Mutating a minibinder against a STAS domain-containing protein

The target is a STAS domain-containing protein from Lentisphaerota, possibly just one domain of it.

Target sequence: MAEGLQIIEEKRNGINIMRIRNTMLLDPAVAEEMTRILTQSFDSGSLKVLVNISNVTRMSSLFFRSFIIAGKKAKEKNAVMAFCNVSPTIKAGFDMMGLGTYFKIYPEESNALDNMK

Starting binder sequence: NKEAKEAVEIFEEMVKFMKEIKEDLKDELDPEDYKQIMYNFRKNFKKNKPEMIKLFEKYGLDKQLKEFEELEILIDDIVEELEEEQ

Folding the sequences together gives this model.
Amino acid sequence: MAEGLQIIEEKRNGINIMRIRNTMLLDPAVAEEMTRILTQSFDSGSLKVLVNISNVTRMSSLFFRSFIIAGKKAKEKNAVMAFCNVSPTIKAGFDMMGLGTYFKIYPEESNALDNMK
Amino acid sequence: NKEAKEAVEIFEEMVKFMKEIKEDLKDELDPEDYKQIMYNFRKNFKKNKPEMIKLFEKYGLDKQLKEFEELEILIDDIVEELEEEQ
């Protein structure tokens, strides 16, 4: 029972919401899985993807790579990817990697849904 | 100390990102996006430098102090190279 990427997906008003259930995102294989799932969502025609990481307390730099690659795919498809519920510790990681203003980060899922319509 | 351990872990992930991952991203990213990320990295790195150095010195984290110096040189070289390409 290896712990893989644990996501609950929901579509609301044209937004594909991906709620990450993992508390720690550390494993390289899980990072590759994250890249695959996000890029495949855009390849399948999703134009608005919201990644909710409210449960995540620790995240390796491999996942920032995953998000950057997925963001490029979104741009190529004229789609958008955004984040919500990013804890202060994880936000500090985004900032230290130079990504804090590169990605759109909303305080909560409701804020994201209101702004991504 | 829990705060020091957490800060060290985030710092080590930042070092890994810059030393191992960024070259892949340079090839994958649109040049303007790569520039934005590198400029933002340097800006935030310089902004956080006093607190990071103070923390590493307080807890005798000589390995991290050396890594910080190396990373500062690396990011300065990257940004200088990007500015020369303009």

Every structure and outcome here is a computed prediction, and nothing comes from measurement.

Trial 1. Q: If E6D + I37S went into the binder, would the predicted complex be more or less stable? A: Less stable, so the starting design remains the reference, the best so far. In the binder's first helix, Asp6 keeps the hydrogen bond Glu6 makes to target Thr89. In its second helix, Ile37 rests against target Leu99 and Tyr102, whereas Ser37 only grazes Ile68 and Tyr102. A small polar side chain probably covers this hydrophobic patch poorly.

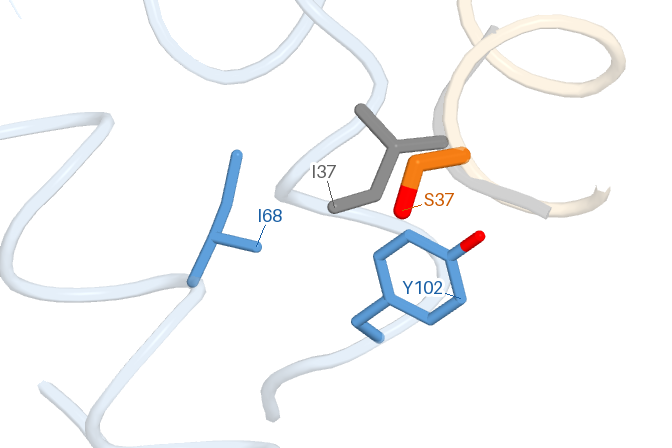
I37S near target Ile68 and Tyr102, with the old binder laid onto the new pose, the old side chain gray, the new one orange and target residues blue. Dashes in these pictures mark polar contacts in a single prediction; only those that persist from model to model count as bonds in the text.

Trial 2. Q: Is E28D + D33N predicted to improve binding, or is it a liability? A: Neither; it's neutral, and the reference stays. In the binder's loop, Asp28 keeps the salt bridge to target Lys72 but loses the backbone hydrogen bond to it. In the second helix, Asn33 still touches target Tyr102 but gives up Asp33's hydrogen bond to that residue and its salt bridge to target Lys75. These polar links appear dispensable.

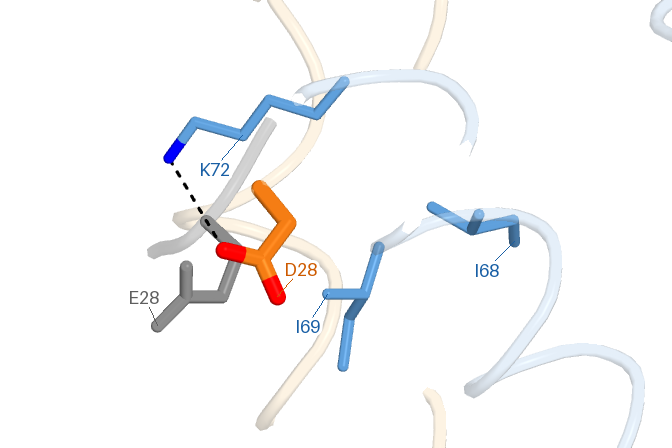
E28D with target Ile68, Ile69 and Lys72.

Trial 3. Q: Which word describes the predicted binding consequence of E13L + D33R? A: Decline. Glu13, in the binder's first helix, hydrogen-bonds to the side chain and backbone of target Ser61. Leu13 lies against target Ser60, Ser61 and Phe64 without those bonds. Binder Arg33 puts a positive charge beside target Lys75, turning attraction into likely repulsion. Either mutation could be responsible, and neither is kept.

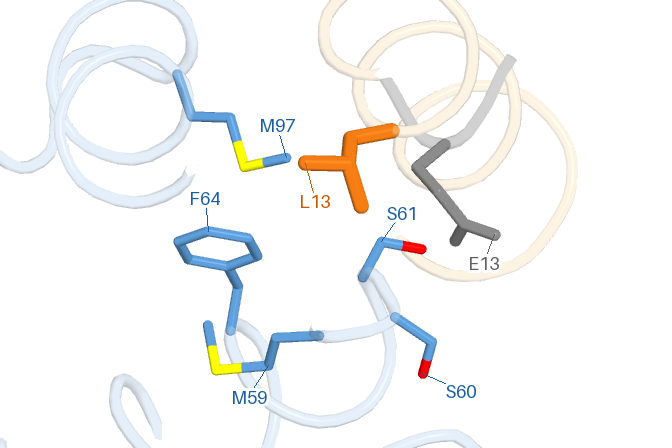
E13L with target Ser60, Ser61 and Phe64.

Trial 4. Q: With F17M + N40R, would the modelled complex be more or less stable? A: Far less stable, and the pair is dropped. Phe17, in the binder's first helix, spans target Ser61, Ile68 and Met97, while Met17 holds only Met97. In the second helix, Arg40 leans on target Tyr102, abandoning Asn40's hydrogen bonds to target Thr101 and the Gly98 backbone. Weakening the grip of both helices together may explain the size of the loss.

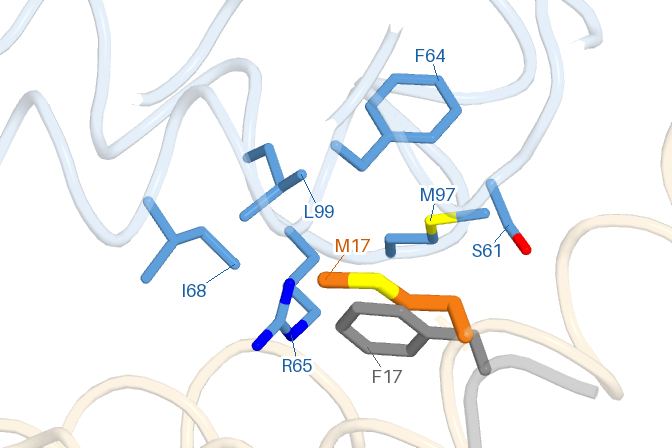
F17M with target Ser61, Phe64, Ile68 and Met97.

Trial 5. Q: Should E13M + I37E be expected to improve binding, or is it a liability? A: It's a liability, so the reference holds. Binder Met13 touches target Phe64 and has a backbone hydrogen bond with Ser61, but cannot replace the glutamate's side-chain bonding. Binder Glu37 leaves target Leu99 and Tyr102 for Ile68, bringing a charge against a nonpolar surface. Both mutations echo earlier unfavorable trials, so the blame cannot be divided.

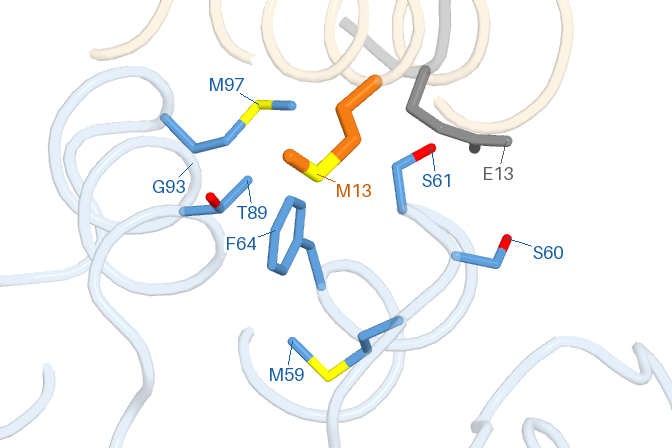
E13M with target Ser60, Ser61 and Phe64.

Trial 6. Q: What is the computed effect of E9N + F17L on binding? A: Decline. Glu9, in the binder's first helix, forms a salt bridge with target Arg58, which neutral Asn9 scarcely reaches. Binder Leu17 keeps target Met97 and exchanges Ser61 and Ile68 for Phe64 and Arg65. Because leucine still finds partners, the missing charge pair is a plausible cause, though not an isolated one. The reference is unchanged.

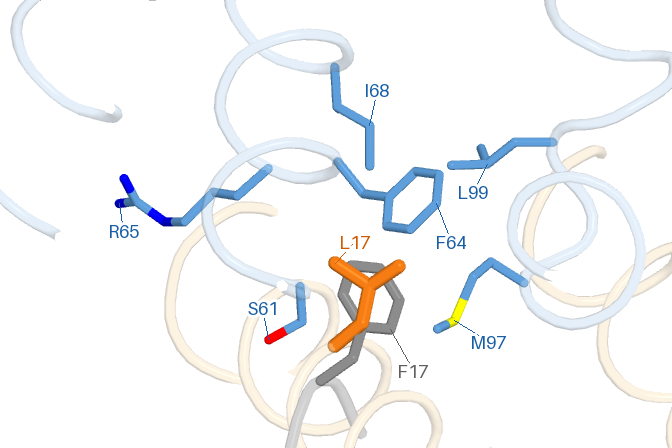
F17L with target Phe64, Arg65, Ile68 and Met97.

Trial 7. Q: Would K16L + D30E make the predicted complex more or less stable? A: About equally stable, and it is not adopted. In the binder's first helix, Leu16 settles against target Ser61 and Leu62, which Lys16 only brushes. In the loop, Glu30 loses the salt bridge Asp30 makes with target Lys75, despite carrying the same charge. The gain and loss may cancel, or both may matter little.

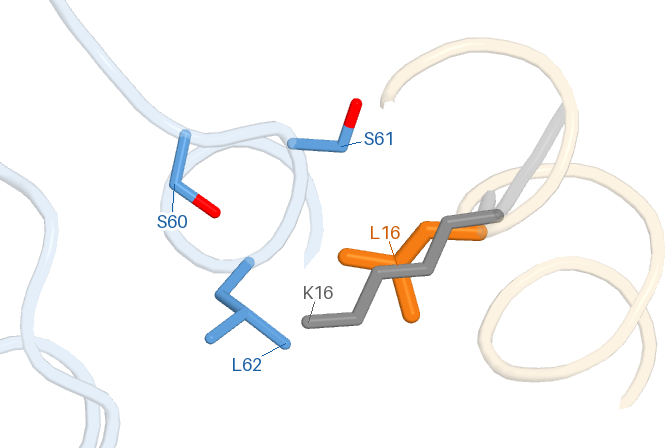
K16L with target Ser60, Ser61 and Leu62.

Trial 8. Q: Does E6S + I37D improve modelled binding, or is it a liability? A: It's a liability and is set aside. Binder Ser6 all but loses touch with target Thr89. Binder Asp37 gains a salt bridge to target Lys72 and a hydrogen bond to Tyr102, but leaves Leu99, and nearby binder Asn40 loses its bond to target Thr101. With serine, glutamate and aspartate all in unfavorable pairs, position 37 seems to need hydrophobic bulk more than polar bonds.

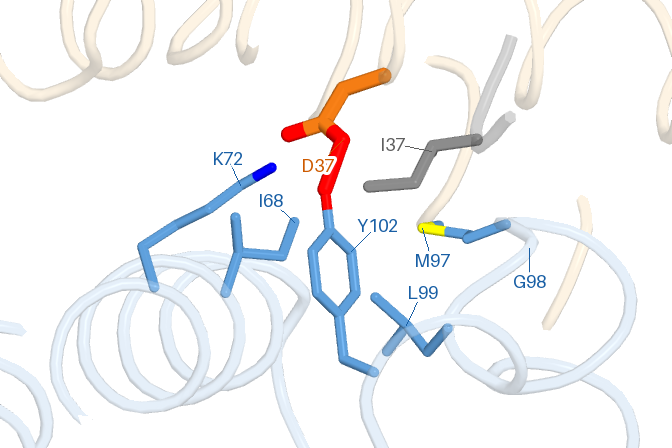
I37D with target Lys72, Leu99 and Tyr102.

Trial 9. Q: What verdict sums up the predicted binding change from M14S + F17L? A: None, so the reference stays. In the binder's first helix, Ser14 still touches target Met96 and Met97, as the larger Met14 does. Binder Leu17 meets target Phe64, Arg65, Met97 and, unlike in trial 6, Ile68. Leucine can therefore serve here in this pairing. Either E9N drives the earlier decline or M14S offsets a cost of F17L.

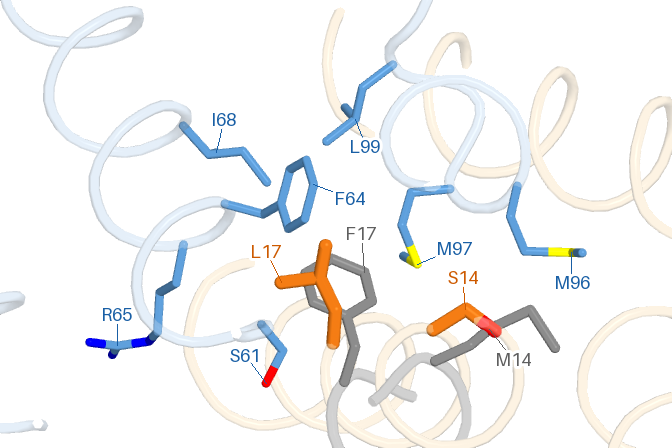
M14S + F17L with target Phe64, Arg65, Ile68, Met96 and Met97.

Trial 10. Q: If the binder carried L25E + F41Q, would the computed complex be more or less stable? A: Less stable, and both are discarded. In the binder's loop, Glu25 trades Leu25's contact with target Ile68 for a salt bridge to Arg65. In the second helix, Phe41 covers target Met96 and Met97, while Gln41 touches only Met97 and hydrogen-bonds to its backbone. Binder Ile21 also loses its target contacts. The new polar bonds apparently do not repay the lost hydrophobic packing.

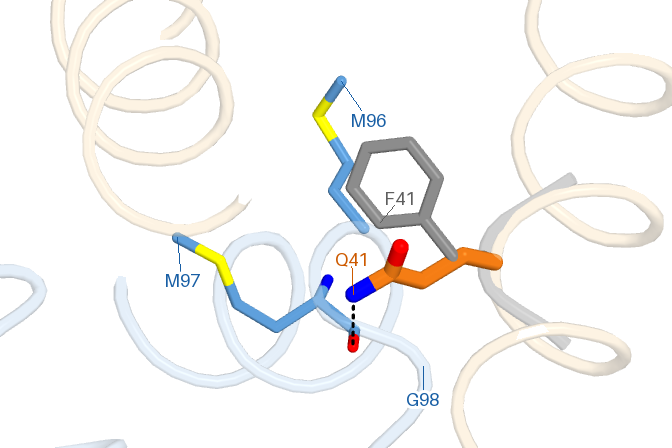
F41Q with target Met96, Met97 and Gly98.

Trial 11. Q: Is I10H + I21T a predicted gain for binding, or a liability? A: It's a liability, leaving the reference in place. Both sites lie in the binder's first helix. His10 keeps Ile10's contact with target Met96 and adds a hydrogen bond to the Thr89 backbone. Thr21 retains target Arg65 but not Ile21's other partners, Ser61 and Leu62. Lost nonpolar surface at either site may outweigh the new bond.

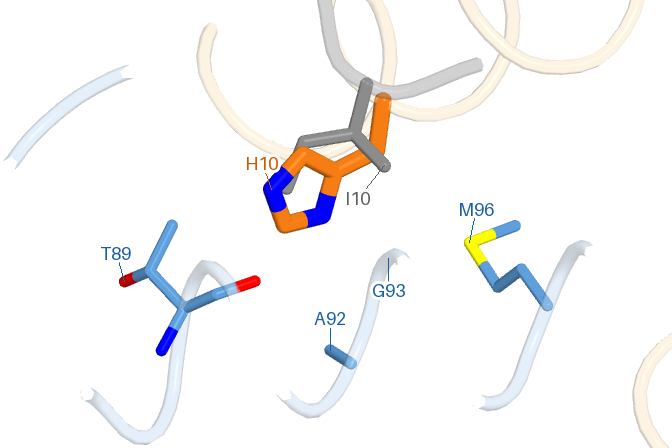
I10H with target Thr89, Ala92 and Met96.

Trial 12. Q: Which verdict fits the expected effect of E9D + M14W on binding? A: Decline, and neither is carried forward. Binder Asp9 keeps its charge but seems too short to bridge to target Arg58, the same link lost in trial 6. Binder Trp14 meets target Met96 and Met97, as methionine does, so its bulk brings no new partner. It may also crowd the interface, since binder Phe17 loses target Ser61.

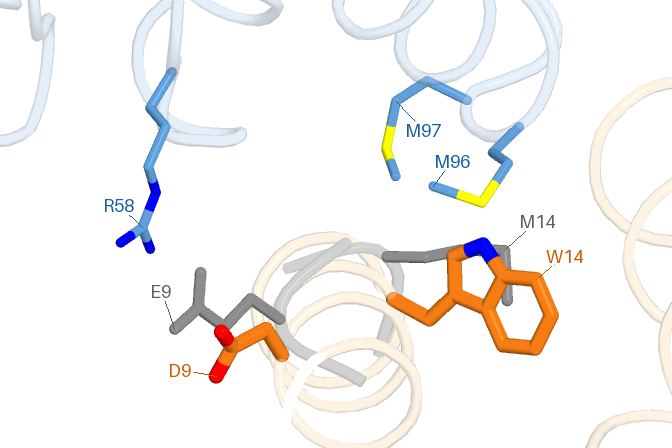
E9D + M14W with target Arg58, Met96 and Met97.

Trial 13. Q: With Q36L + I37L, would the predicted complex be more or less stable? A: About equally stable, so the reference stands. In the binder's second helix, Leu36 lies against target Tyr102 just as Gln36 does. Binder Leu37 keeps Tyr102 and swaps target Leu99 for Ile68. The polar replacements lose Leu99 too, which suggests that nonpolar character at position 37 matters more than that particular contact.

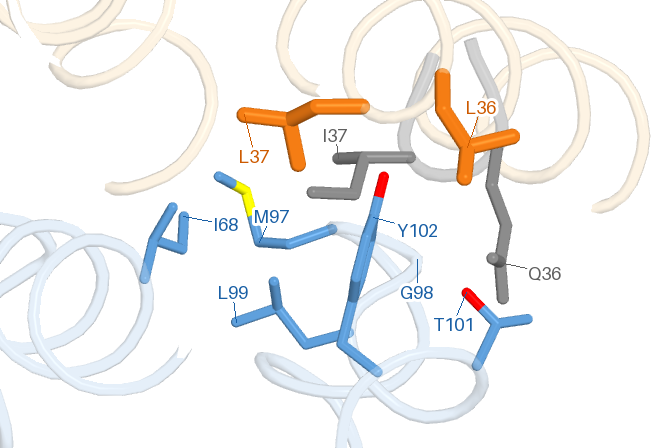
Q36L + I37L with target Ile68, Leu99 and Tyr102.

Trial 14. Q: Is I10G + F17A computed to help binding, or is it a liability? A: It's a liability and is not kept. Binder Gly10 has no side chain to reach target Met96 and makes no lasting contact. Binder Ala17 touches target Ser61 and Met97 but falls short of Ile68. Both probably leave hydrophobic surface uncovered, and glycine may also loosen the helix.

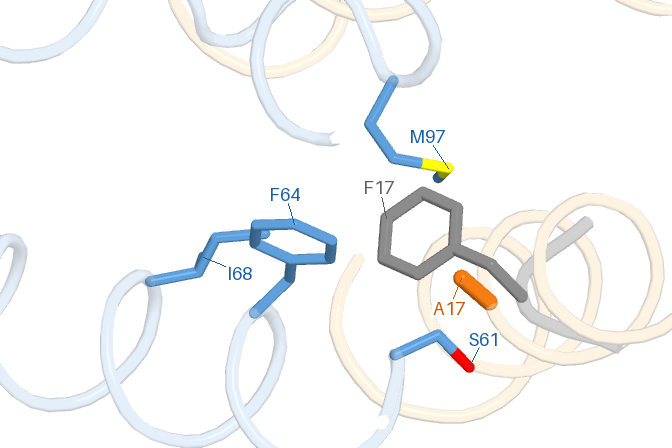
F17A with target Ser61, Phe64, Ile68 and Met97.

Trial 15. Q: What is the predicted binding consequence of M14S + E20D? A: Improvement, and this variant becomes the reference. Binder Ser14 keeps target Met96 and Met97, while binder Ile10 gains target Ala92. Further along the first helix, neither Glu20 nor Asp20 holds a lasting target contact. A smaller residue 14 may let the helix sit more snugly, but the contacts explain little, and neither mutation can be credited alone.

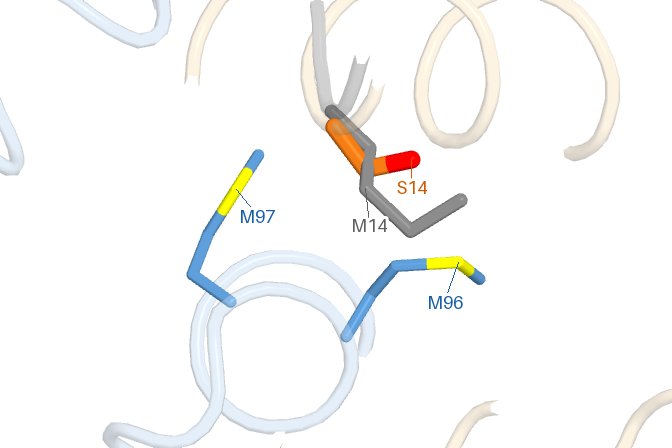
M14S with target Met96 and Met97.

Trial 16. Q: If E6L + E28Q went into the new reference, would the modelled complex be more or less stable? A: More stable, and both are kept. Binder Leu6 replaces a hydrogen bond to target Thr89 with nonpolar contact, which threonine's methyl group can support. Binder Gln28 keeps the backbone hydrogen bond to target Lys72 but sheds the Arg65 salt bridge and Ile69 contact that Glu28 has in this reference. Binder Phe17 gains target Phe64. Better packing may be the cause, though the two mutations are not separated.

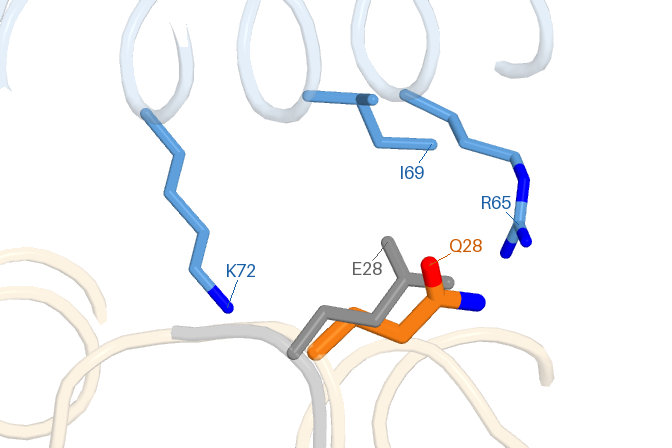
E28Q with target Arg65, Ile69 and Lys72.

The best design overall carries E6L + M14S + E20D + E28Q. It is predicted to bind far better than the start, and its modelled interface is a confident one. In it, binder Asp20 now forms a salt bridge with target Arg65.

Final binder sequence: NKEAKLAVEIFEESVKFMKDIKEDLKDQLDPEDYKQIMYNFRKNFKKNKPEMIKLFEKYGLDKQLKEFEELEILIDDIVEELEEEQ

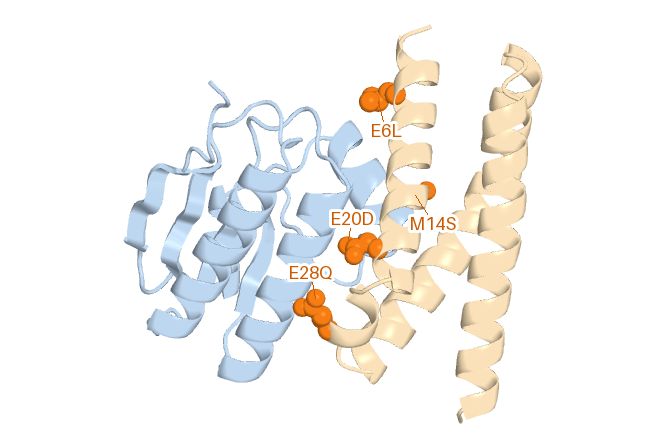
The whole final complex, with the target pale blue, the binder pale orange and side chains that differ from the start as orange spheres.

What does this target want from a binder? Since mutations come in pairs, each preference is an inference. The predictions favor hydrophobic cover for target Phe64, Ile68, Met96, Met97, Leu99 and Tyr102, supplied by binder Ile10, Phe17, Leu25, Leu29, Ile37 and Phe41. Leucine can be tolerated at binder positions 17 and 37. The best design also has nonpolar Leu6 against target Thr89 and small Ser14 beside target Met97.

Around that patch, the predictions favor binder Glu9 reaching target Arg58, Glu13 bonding to target Ser61, and Asn40 bonding to target Gly98 and Thr101. Binder aspartates 20 and 24 face target Arg65, and 30 and 33 face target Lys75, although either link to Lys75 can be lost in a neutral variant. Binder position 28 needs no charge.

The predictions disfavor polar or tiny replacements for the binder's hydrophobic residues at 10, 21, 25, 37 and 41, even when they add a hydrogen bond or salt bridge. They also argue against shortening Glu9, making position 13 nonpolar, tryptophan at 14, arginine at 33 and, most strongly, combining Met17 with Arg40.